# Refining an antibody against the copper chaperone CopZ

The target is CopZ from Eubacteriales: MFGKNKDLKEITLEIEGMACPMCEAHMNDAIRKLYPEAKKVKSSHKKGITTFLNSDIPDEEKLSTIVEETGYELKSMTVK

The starting antibody Fv, numbered sequentially along each chain: VH: QVQLQQSGPELVRPGVSVKISCKGSGYDFDASLSHWVKQSHAKSLEWIGVFANFLDTVNYNQKFKGRATMTVDKSSSTAYMELARLTSEDSAIYYCARIILGGSGSGIEMYWGQGTSVTVSS VL: DIVLTQSPASLAVSLGQRATISCRASESLILGSLNLLNWFQQKPGQPPKLLISAASKLASGVPARFIGSGSGTDFSLNIHPVEEDDTAMYFCQQTRSRPRTFGGGTKLEIK

The two are predicted to dock like this:
């Protein structure tokens, strides 16, 4: 159950403008590049959502920077 | 240490192209964004565009689209910006800038090259 | 394009006093909880240097006497106390919408 000393946080990004399946792959690659320790990275262009698990709360400014460079818009970040 | 080294000054005639290089060191090139900025004699700053090195995508300010071409050579950690069909209005200092996406710190990290002076002779 | 209007165009401030530079945007710079406005310092003969990101976040290595504030369309950079080394041009930049745009700059001189 507890193989680690750290709690992982579930991060949900609401993203506007993801219009294609390739956009999902680009978002996943961007998240993995920015947060190499992130797990279960998934994106859905139909739901406009990217989710992943991370040990730290991500910096919203860095996230908005990378999402802007993919051509989309970050609407919100939710942490559980 | 993060360092960005730009190519030297250019003196060119109207109608030709110039290609400026920007070599980086001290960071993971693939984990960075390559920006280009023009600073004219009026000291105004204009964003030319960005190349997202890790995605191989490019986005141009519409003002420069069709004249500016941004490329990268990942093996040498070098970004390039080529500006075509130069006029006297293109005489300016051209900067490369890098936004570095690595690290766990708050905010963004941004580094600038020393600038490349381009003079278009009358 | 989003237009950024800086004021004043120039100012002279006595050593140790406060300098206040304002930047007004033609459209809101809010994205979620962020205000996407940066401040840059450019000393003579040098490239710009990032001072403040996201309206109020101090960049690495920048002294705490640089304070960014504001929200929406109205932003300011406060420098207190001003030091001789602060003689420079100061630019705001928005990153809310493409193309990224800069203010016209403010020249700060120390008396």
């Amino acid at each position: 159950m507890f193989g680690k000393n750290k709690d992982l946080k579930e991060i949900t990004l609401e993203i506007e403008g993801m219009a294609c399946p390739m956009c999902e792959a680009h978002m996943n690659d961007a998240i993995r590049k920015l947060y190499p320790e992130a797990k279960k990275v998934k994106s859905s262009h139909k739901k406009g959502i990217t989710t992943f698990l991370n040990s730290d709360i991500p910096d919203e400014e860095k996230l908005s920077t990378i999402v802007e460079e993919t051509g989309y818009e970050l609407k919100s970040m939710t942490v559980k | 240490q993060v360092q960005l080294q730009q190519s030297g000054p250019e003196l060119v005639r109207p109608g030709v192209s110039v290609k400026i290089s920007c070599k980086g060191s001290g960071y993971d090139f693939d984990a960075s964004l390559s920006h280009w900025v023009k600073q004219s004699h009026a000291k105004s700053l204009e964003w030319i565009g960005v190349f997202a090195n890790f995605l191989d995508t490019v986005n141009y300010n519409q003002k420069f689209k069709g004249r500016a071409t941004m490329t990268v050579d990942k093996s040498s950690s070098t970004a390039y910006m080529e500006l075509a069909r130069l006029t006297s209005e293109d005489s300016a200092i051209y900067y490369c800038a890098r936004i570095i996406l690595g690290g766990s710190g708050s905010g963004i990290e941004m580094y600038w090259g020393q600038g490349t002076s381009v003079t278009v002779s009358s | 394009d989003i237009v950024l209007t800086q004021s004043p165009a120039s100012l002279a401030v006595s050593l140790g006093q406060r300098a206040t530079i304002s930047c007004r945007a033609s459209e809101s710079l809010i994205l979620g909880s962020l205000n996407l406005l940066n401040w840059f310092q450019q000393k003579p003969g040098q490239p710009p240097k990032l001072l403040i990101s996201a309206a109020s976040k101090l960049a690495s290595g920048v002294p705490a006497r640089f304070i960014g504030s504001g929200s929406g369309t109205d932003f300011s950079l406060n420098i207190h106390p001003v030091e001789e080394d602060d003689t420079a041009m100061y630019f705001c930049q928005q990153t809310r919408s493409r193309p990224r745009t800069f203010g016209g700059g403010t020249k700060l001189e120390i008396k």

All structures and binding effects here are computed estimates that no experiment has tested.

## The acidic patch at target D59 and E61

The first trial combines heavy T57K/I108K with light K57F. Heavy T57 grazes target E69, heavy I108 rests against target E61, and light K57 forms salt bridges with target D59 and E61. Owing to these substitutions, the predicted complex weakens sharply, and the starting antibody remains the working design. The variant cannot be placed reliably. Removing a positive charge from between two carboxylates is one plausible cause.

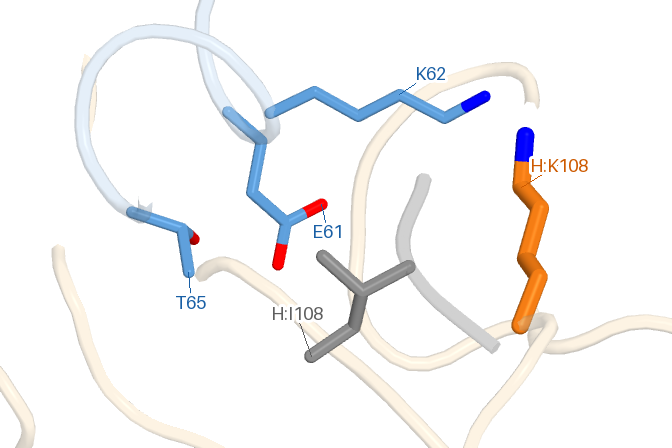
Heavy I108K, overlaid on the earlier pose near target E61, K62 and T65, with the old side chain gray, the new one orange and target residues blue. Each close-up shows one of several predicted models, with close polar atoms joined by dashes; the discussion ignores those that don't recur across predictions.

Light A54V/K57R changes an alanine lying against target E61 and the lysine that bridges target D59 and E61. The pair is expected to improve binding, and becomes the working design. Valine keeps the alanine's contact and arginine keeps the bridges, while light L34 leaves target E61. Arginine's broad guanidinium group may span the acids better, although this trial cannot divide the credit.

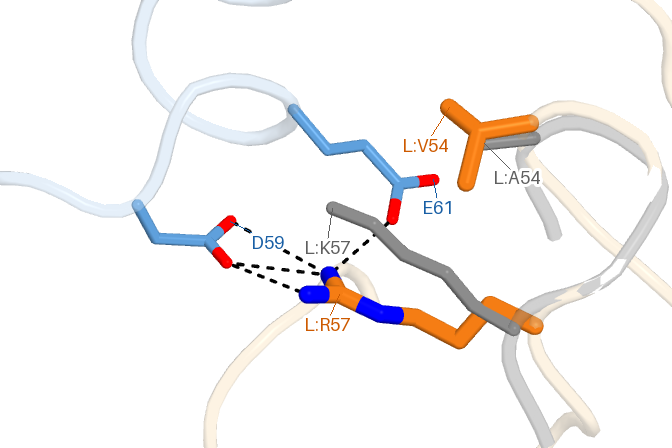
Light K57R and A54V beside target D59 and E61.

## The rim at target K33, E68 and E73

In heavy F54E/S106K/G107E, F54 starts against target A30 and K33, S106 brushes target D59 and K62, and the G107 backbone hydrogen-bonds to target D59. If these substitutions are made, binding is likely to be poorer, so they are dropped. Heavy E54 pairs with target K33 and the heavy K106 backbone bonds to target K62, but heavy E107 makes no lasting contact. The new salt bridge may not repay the loss of aromatic packing and the bond to target D59.

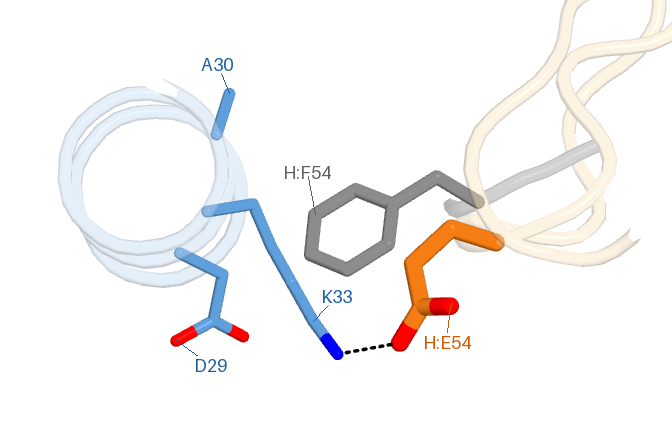
Heavy F54E with target D29, A30 and K33.

Heavy V50A comes with light R96H. The valine sits against target E69, and the arginine bridges to target E73 while lying near the positive target K75. If both are introduced, the model says binding will stay about the same, and neither is kept. Alanine hardly reaches target E69 and histidine disengages, while light R100 gains a bridge to target E68. That gain, or relief of repulsion from target K75, may offset the losses.

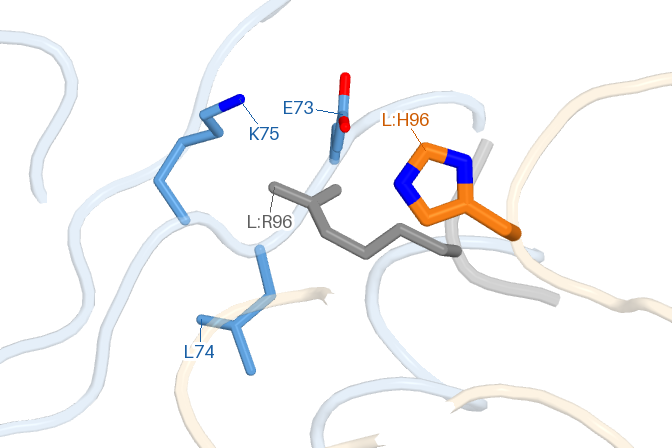
Light R96H near target E73, L74 and K75.

Light V54A/R98K alters the valine touching target E61 and an arginine that hydrogen-bonds to the backbone of target E68. The predicted summary is a neutral change, and the working design stands. Alanine only skims target E61, while lysine keeps the hydrogen bond and also leans on target E68. The valine appears dispensable, which tentatively points to light K57R as the source of the earlier gain.

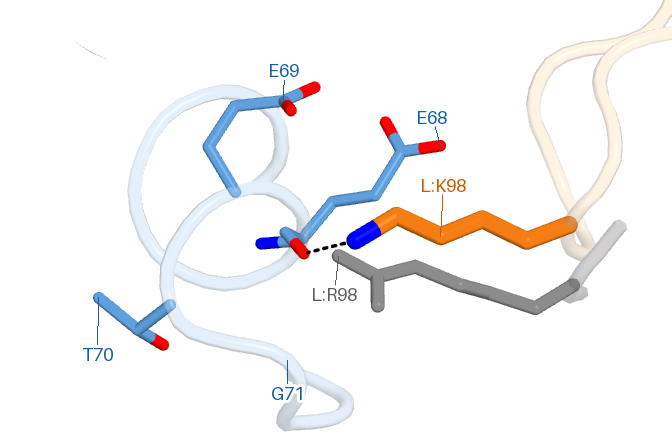
Light R98K alongside target E68, E69, T70 and G71.

## The target helix from E61 to E69

Heavy S106H/I108G replaces a serine at the fringe of target D59 and K62 and an isoleucine nestled against target E61 and T65. Owing to this pair, the modeled complex weakens, and the variant is discarded. Histidine only brushes target D59, and glycine loses contact altogether. Removing the side chain probably costs packing and may loosen the CDR-H3 loop.

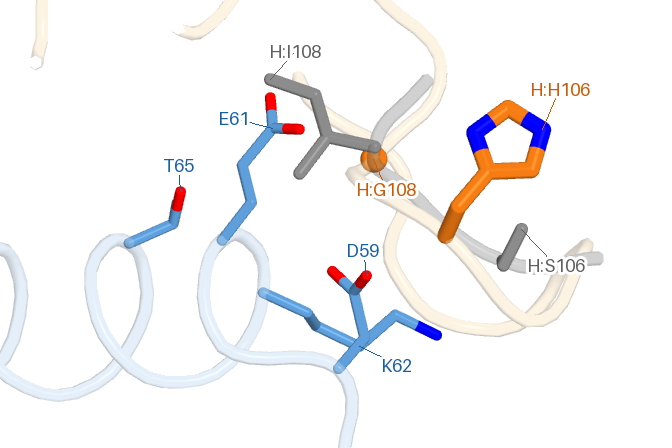
Heavy I108G and S106H among target D59, E61, K62 and T65.

Heavy L33W is tried with light L34Q/R57H. The heavy leucine contacts target E69, the light leucine contacts target E60, and the arginine bridges target D59 and E61. The combination is expected to weaken binding and is set aside. Tryptophan reaches target I66 as well as E69, and glutamine stays against target E60, but histidine loses the bridges. Being shorter and mostly uncharged, it seems a poor partner for this acidic patch.

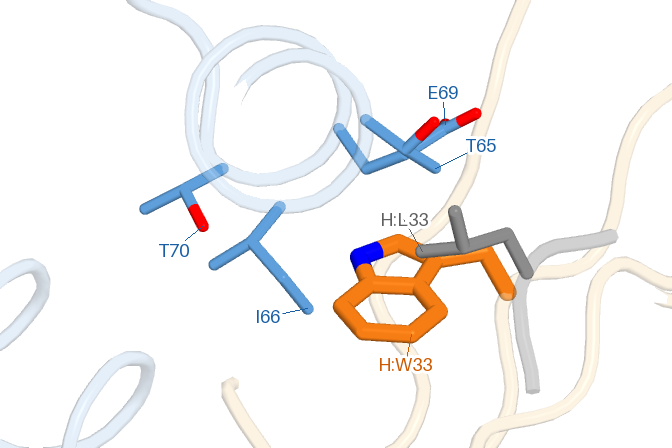
Heavy L33W facing target T65, I66, E69 and T70.

Heavy I108L now accompanies light V54A/R98K. The isoleucine lies against target E61 and T65, the valine against target E61, and the arginine bonds to the target E68 backbone. If these substitutions are made, binding is likely to be better, and all three enter the working design. Heavy L108 and light A54 only graze target E61, but light K98 forms a salt bridge with target E69. Heavy F54 adds contact with target L34 and E69, and heavy A52 replaces heavy V50 against target E69. Because the light pair alone is neutral, heavy I108L appears to make the difference in this combination. Its own contacts do not explain why, though it may let the antibody settle differently.

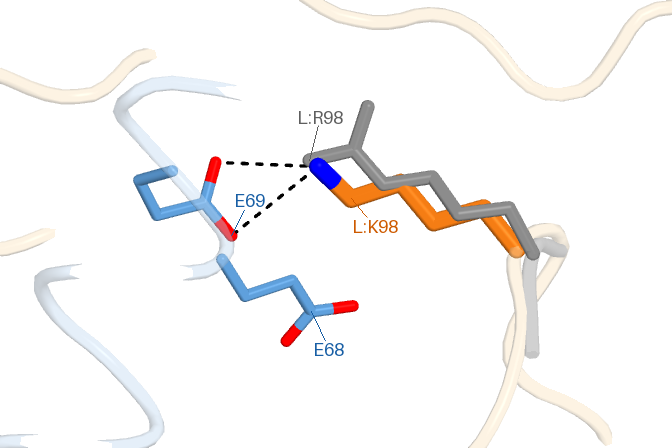
Light R98K near target E68 and E69, with the earlier binder overlaid on the new pose.

Heavy G107A joins light N38G/S53R. The glycine backbone bonds to target D59, the asparagine skims target E61, and the serine hydrogen-bonds to target E61. If these are introduced, predicted binding will weaken greatly, so the working design is unchanged. Light R53 gains a salt bridge with target E61, but heavy A107 and light G38 make no stable contact, and CDR-H3 rearranges its bonds to target K62. Both replacements of heavy G107 lose the bond to target D59, suggesting that it depends on a backbone shape that glycine permits.

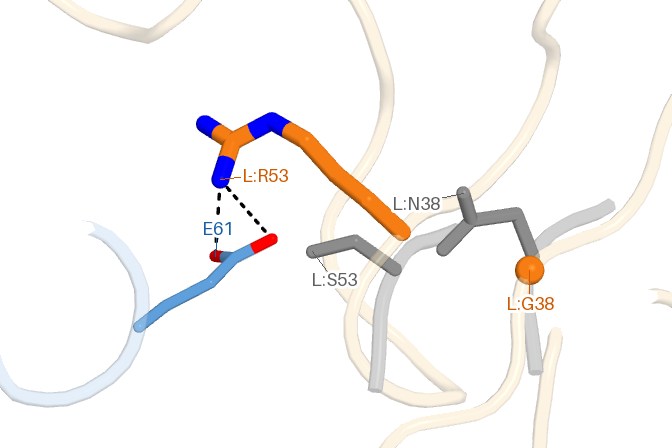
Light S53R and N38G beside target E61.

## Around target K33, E61 and K62

Heavy D30N/F54L/I100K changes an aspartate paired with target K33, a phenylalanine covering target A30, K33, L34, I66 and E69, and an isoleucine just touching target K62. The computed summary is a major setback, and the variant is dropped. Asparagine loses the salt bridge, and the new lysine stays peripheral. Leucine keeps target K33 and L34, adding a backbone bond to the former, but gives up the rest. Lost charge pairing and a smaller hydrophobic footprint probably both contribute.

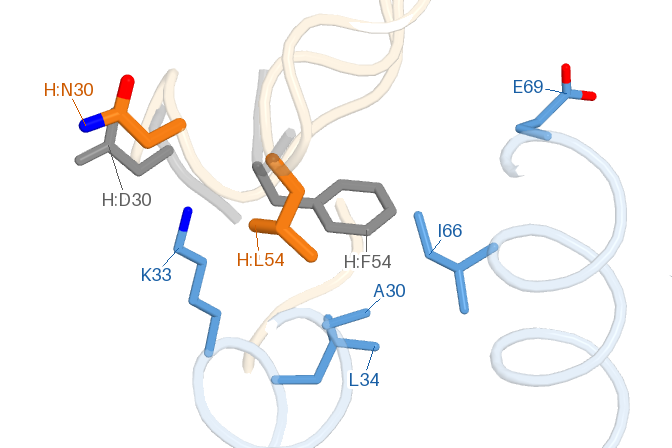
Heavy F54L and D30N with target A30, K33, L34, I66 and E69.

Heavy A31S/S106E/L108A alters residues that only graze target L34, D59 and E61, respectively. Owing to these substitutions, the predicted complex weakens markedly, and none is retained. Serine now brushes target K33, alanine brushes target K62, and the glutamate's backbone bonds to target K62. Heavy F54 loses target L34 and E69. Shrinking heavy position 108 may disturb the fit, and the added acid may be unwelcome near target D59.

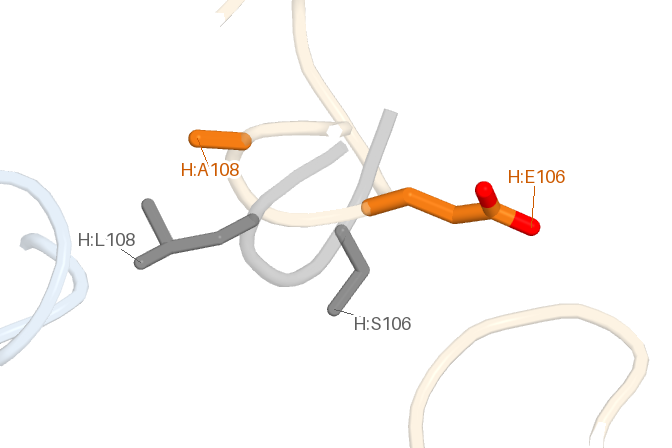
Heavy S106E and L108A, with the earlier binder overlaid on the new pose and no target residue close enough to draw.

Heavy D30E is combined with light S53N/R57H. The aspartate pairs with target K33, the serine bonds to target E61, and the arginine bridges target D59 and E61. The set is expected to weaken binding severely and is not adopted. No dependable pose emerges, so the new contacts are unknown. Losing the arginine is a likely contributor, although lengthening the other side chains could also misalign their polar groups.

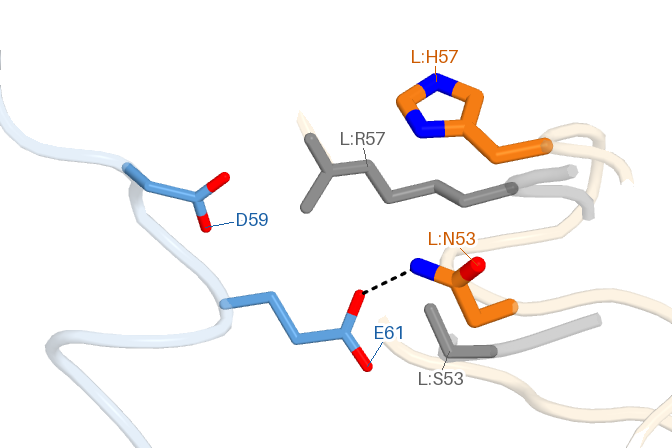
Light R57H and S53N near target D59 and E61.

Light A54Q/R57N replaces the alanine at the edge of target E61 and the arginine paired with target D59 and E61. If these substitutions are made, binding is likely to be far poorer, and the working design stays. Again, the variant cannot be positioned with confidence. Every variant with a neutral residue at light position 57 fares worse, which suggests a need for positive charge, though each also carries other substitutions.

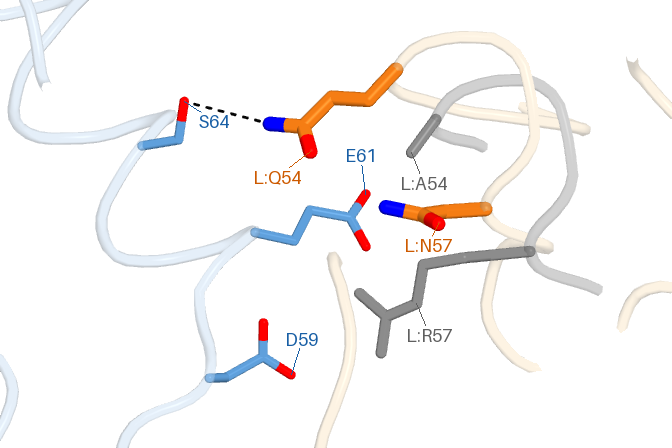
Light A54Q and R57N with target D59, E61 and S64.

Heavy V50T/G103I changes residues in faint contact with target E69 and K62, respectively. If the pair is introduced, modeled binding will weaken, so it is left out. Threonine settles against target E69, but heavy L55 and light K98 both lose their hold on that residue. Isoleucine remains marginal to target K62. The new contact may come at the expense of more useful ones, or the branched side chain may restrict CDR-H3.

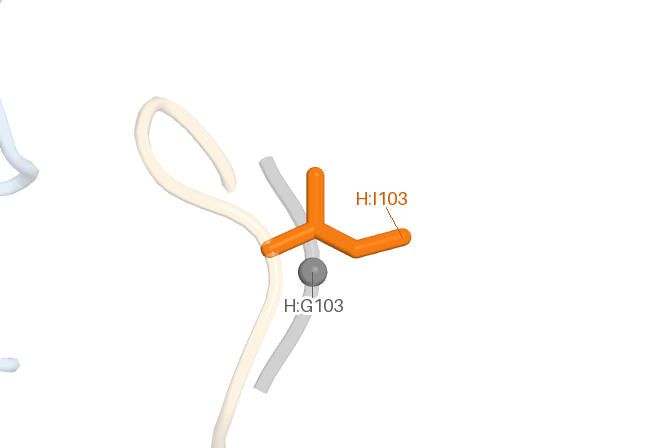
Heavy G103I, with no target residue close enough to draw.

Heavy D30W with light S33Y replaces an aspartate bridged to target K33 and a serine hydrogen-bonded to target E60. The predicted summary is a setback, and the working design is retained. Tryptophan lies against target K33 without pairing with its charge, tyrosine makes no persistent contact, and heavy F54 loses target K33 and E69. Bulky rings seem to be poor substitutes for these short polar links.

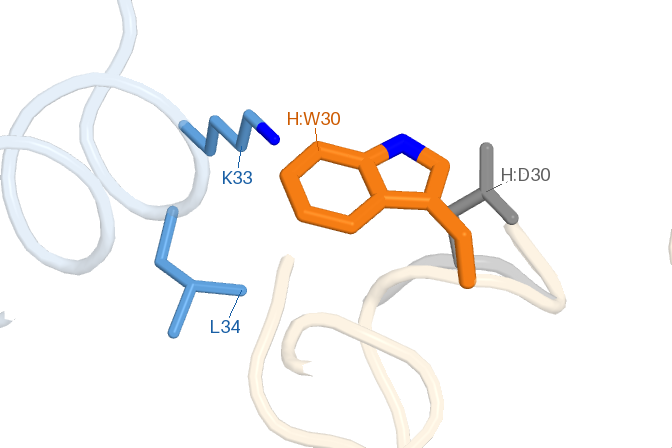
Heavy D30W beside target K33 and L34.

## The interface as a whole

The best design carries heavy I108L and light K57R/R98K, with light A54 restored. It is predicted to bind far better than the starting antibody, although its modeled interface is only moderately certain.

Its sequence is: VH: QVQLQQSGPELVRPGVSVKISCKGSGYDFDASLSHWVKQSHAKSLEWIGVFANFLDTVNYNQKFKGRATMTVDKSSSTAYMELARLTSEDSAIYYCARIILGGSGSGLEMYWGQGTSVTVSS VL: DIVLTQSPASLAVSLGQRATISCRASESLILGSLNLLNWFQQKPGQPPKLLISAASRLASGVPARFIGSGSGTDFSLNIHPVEEDDTAMYFCQQTRSKPRTFGGGTKLEIK

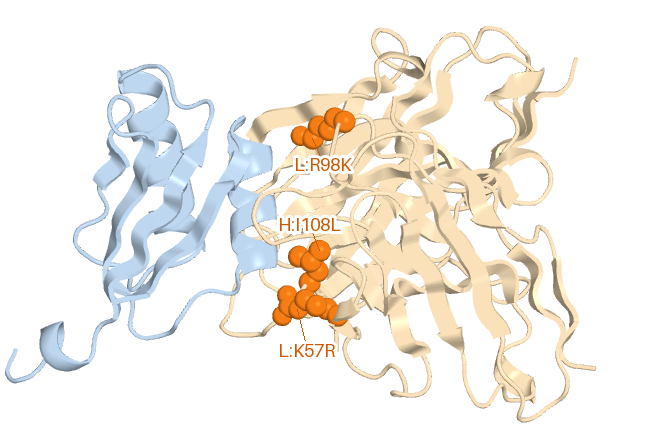
The final complex, with the target pale blue, the binder pale orange and side chains that differ from the start shown as orange spheres.

Since every trial changes several residues, preferences at single positions are inferences. The predictions favor positive side chains facing CopZ's acids, above all arginine at light 57 for target D59 and E61. Light K98 and R100 meet target E69 and E68, while light R96, opposite target E73, seems more replaceable. The small hydroxyl residues light S33 and S53 suit target E60 and E61, and heavy D30 supplies a short acid for target K33.

The predictions also favor hydrophobic cover over target A30, L34 and I66, provided by the aromatic heavy F54 with help from heavy L101. Heavy position 108 does best with leucine, while the glycines at heavy 105 and 107 offer backbone bonds to target K62 and D59. They argue against neutralizing light 57, putting a tiny or charged residue at heavy 108, replacing heavy G107, or giving up the heavy F54 ring for a new polar contact.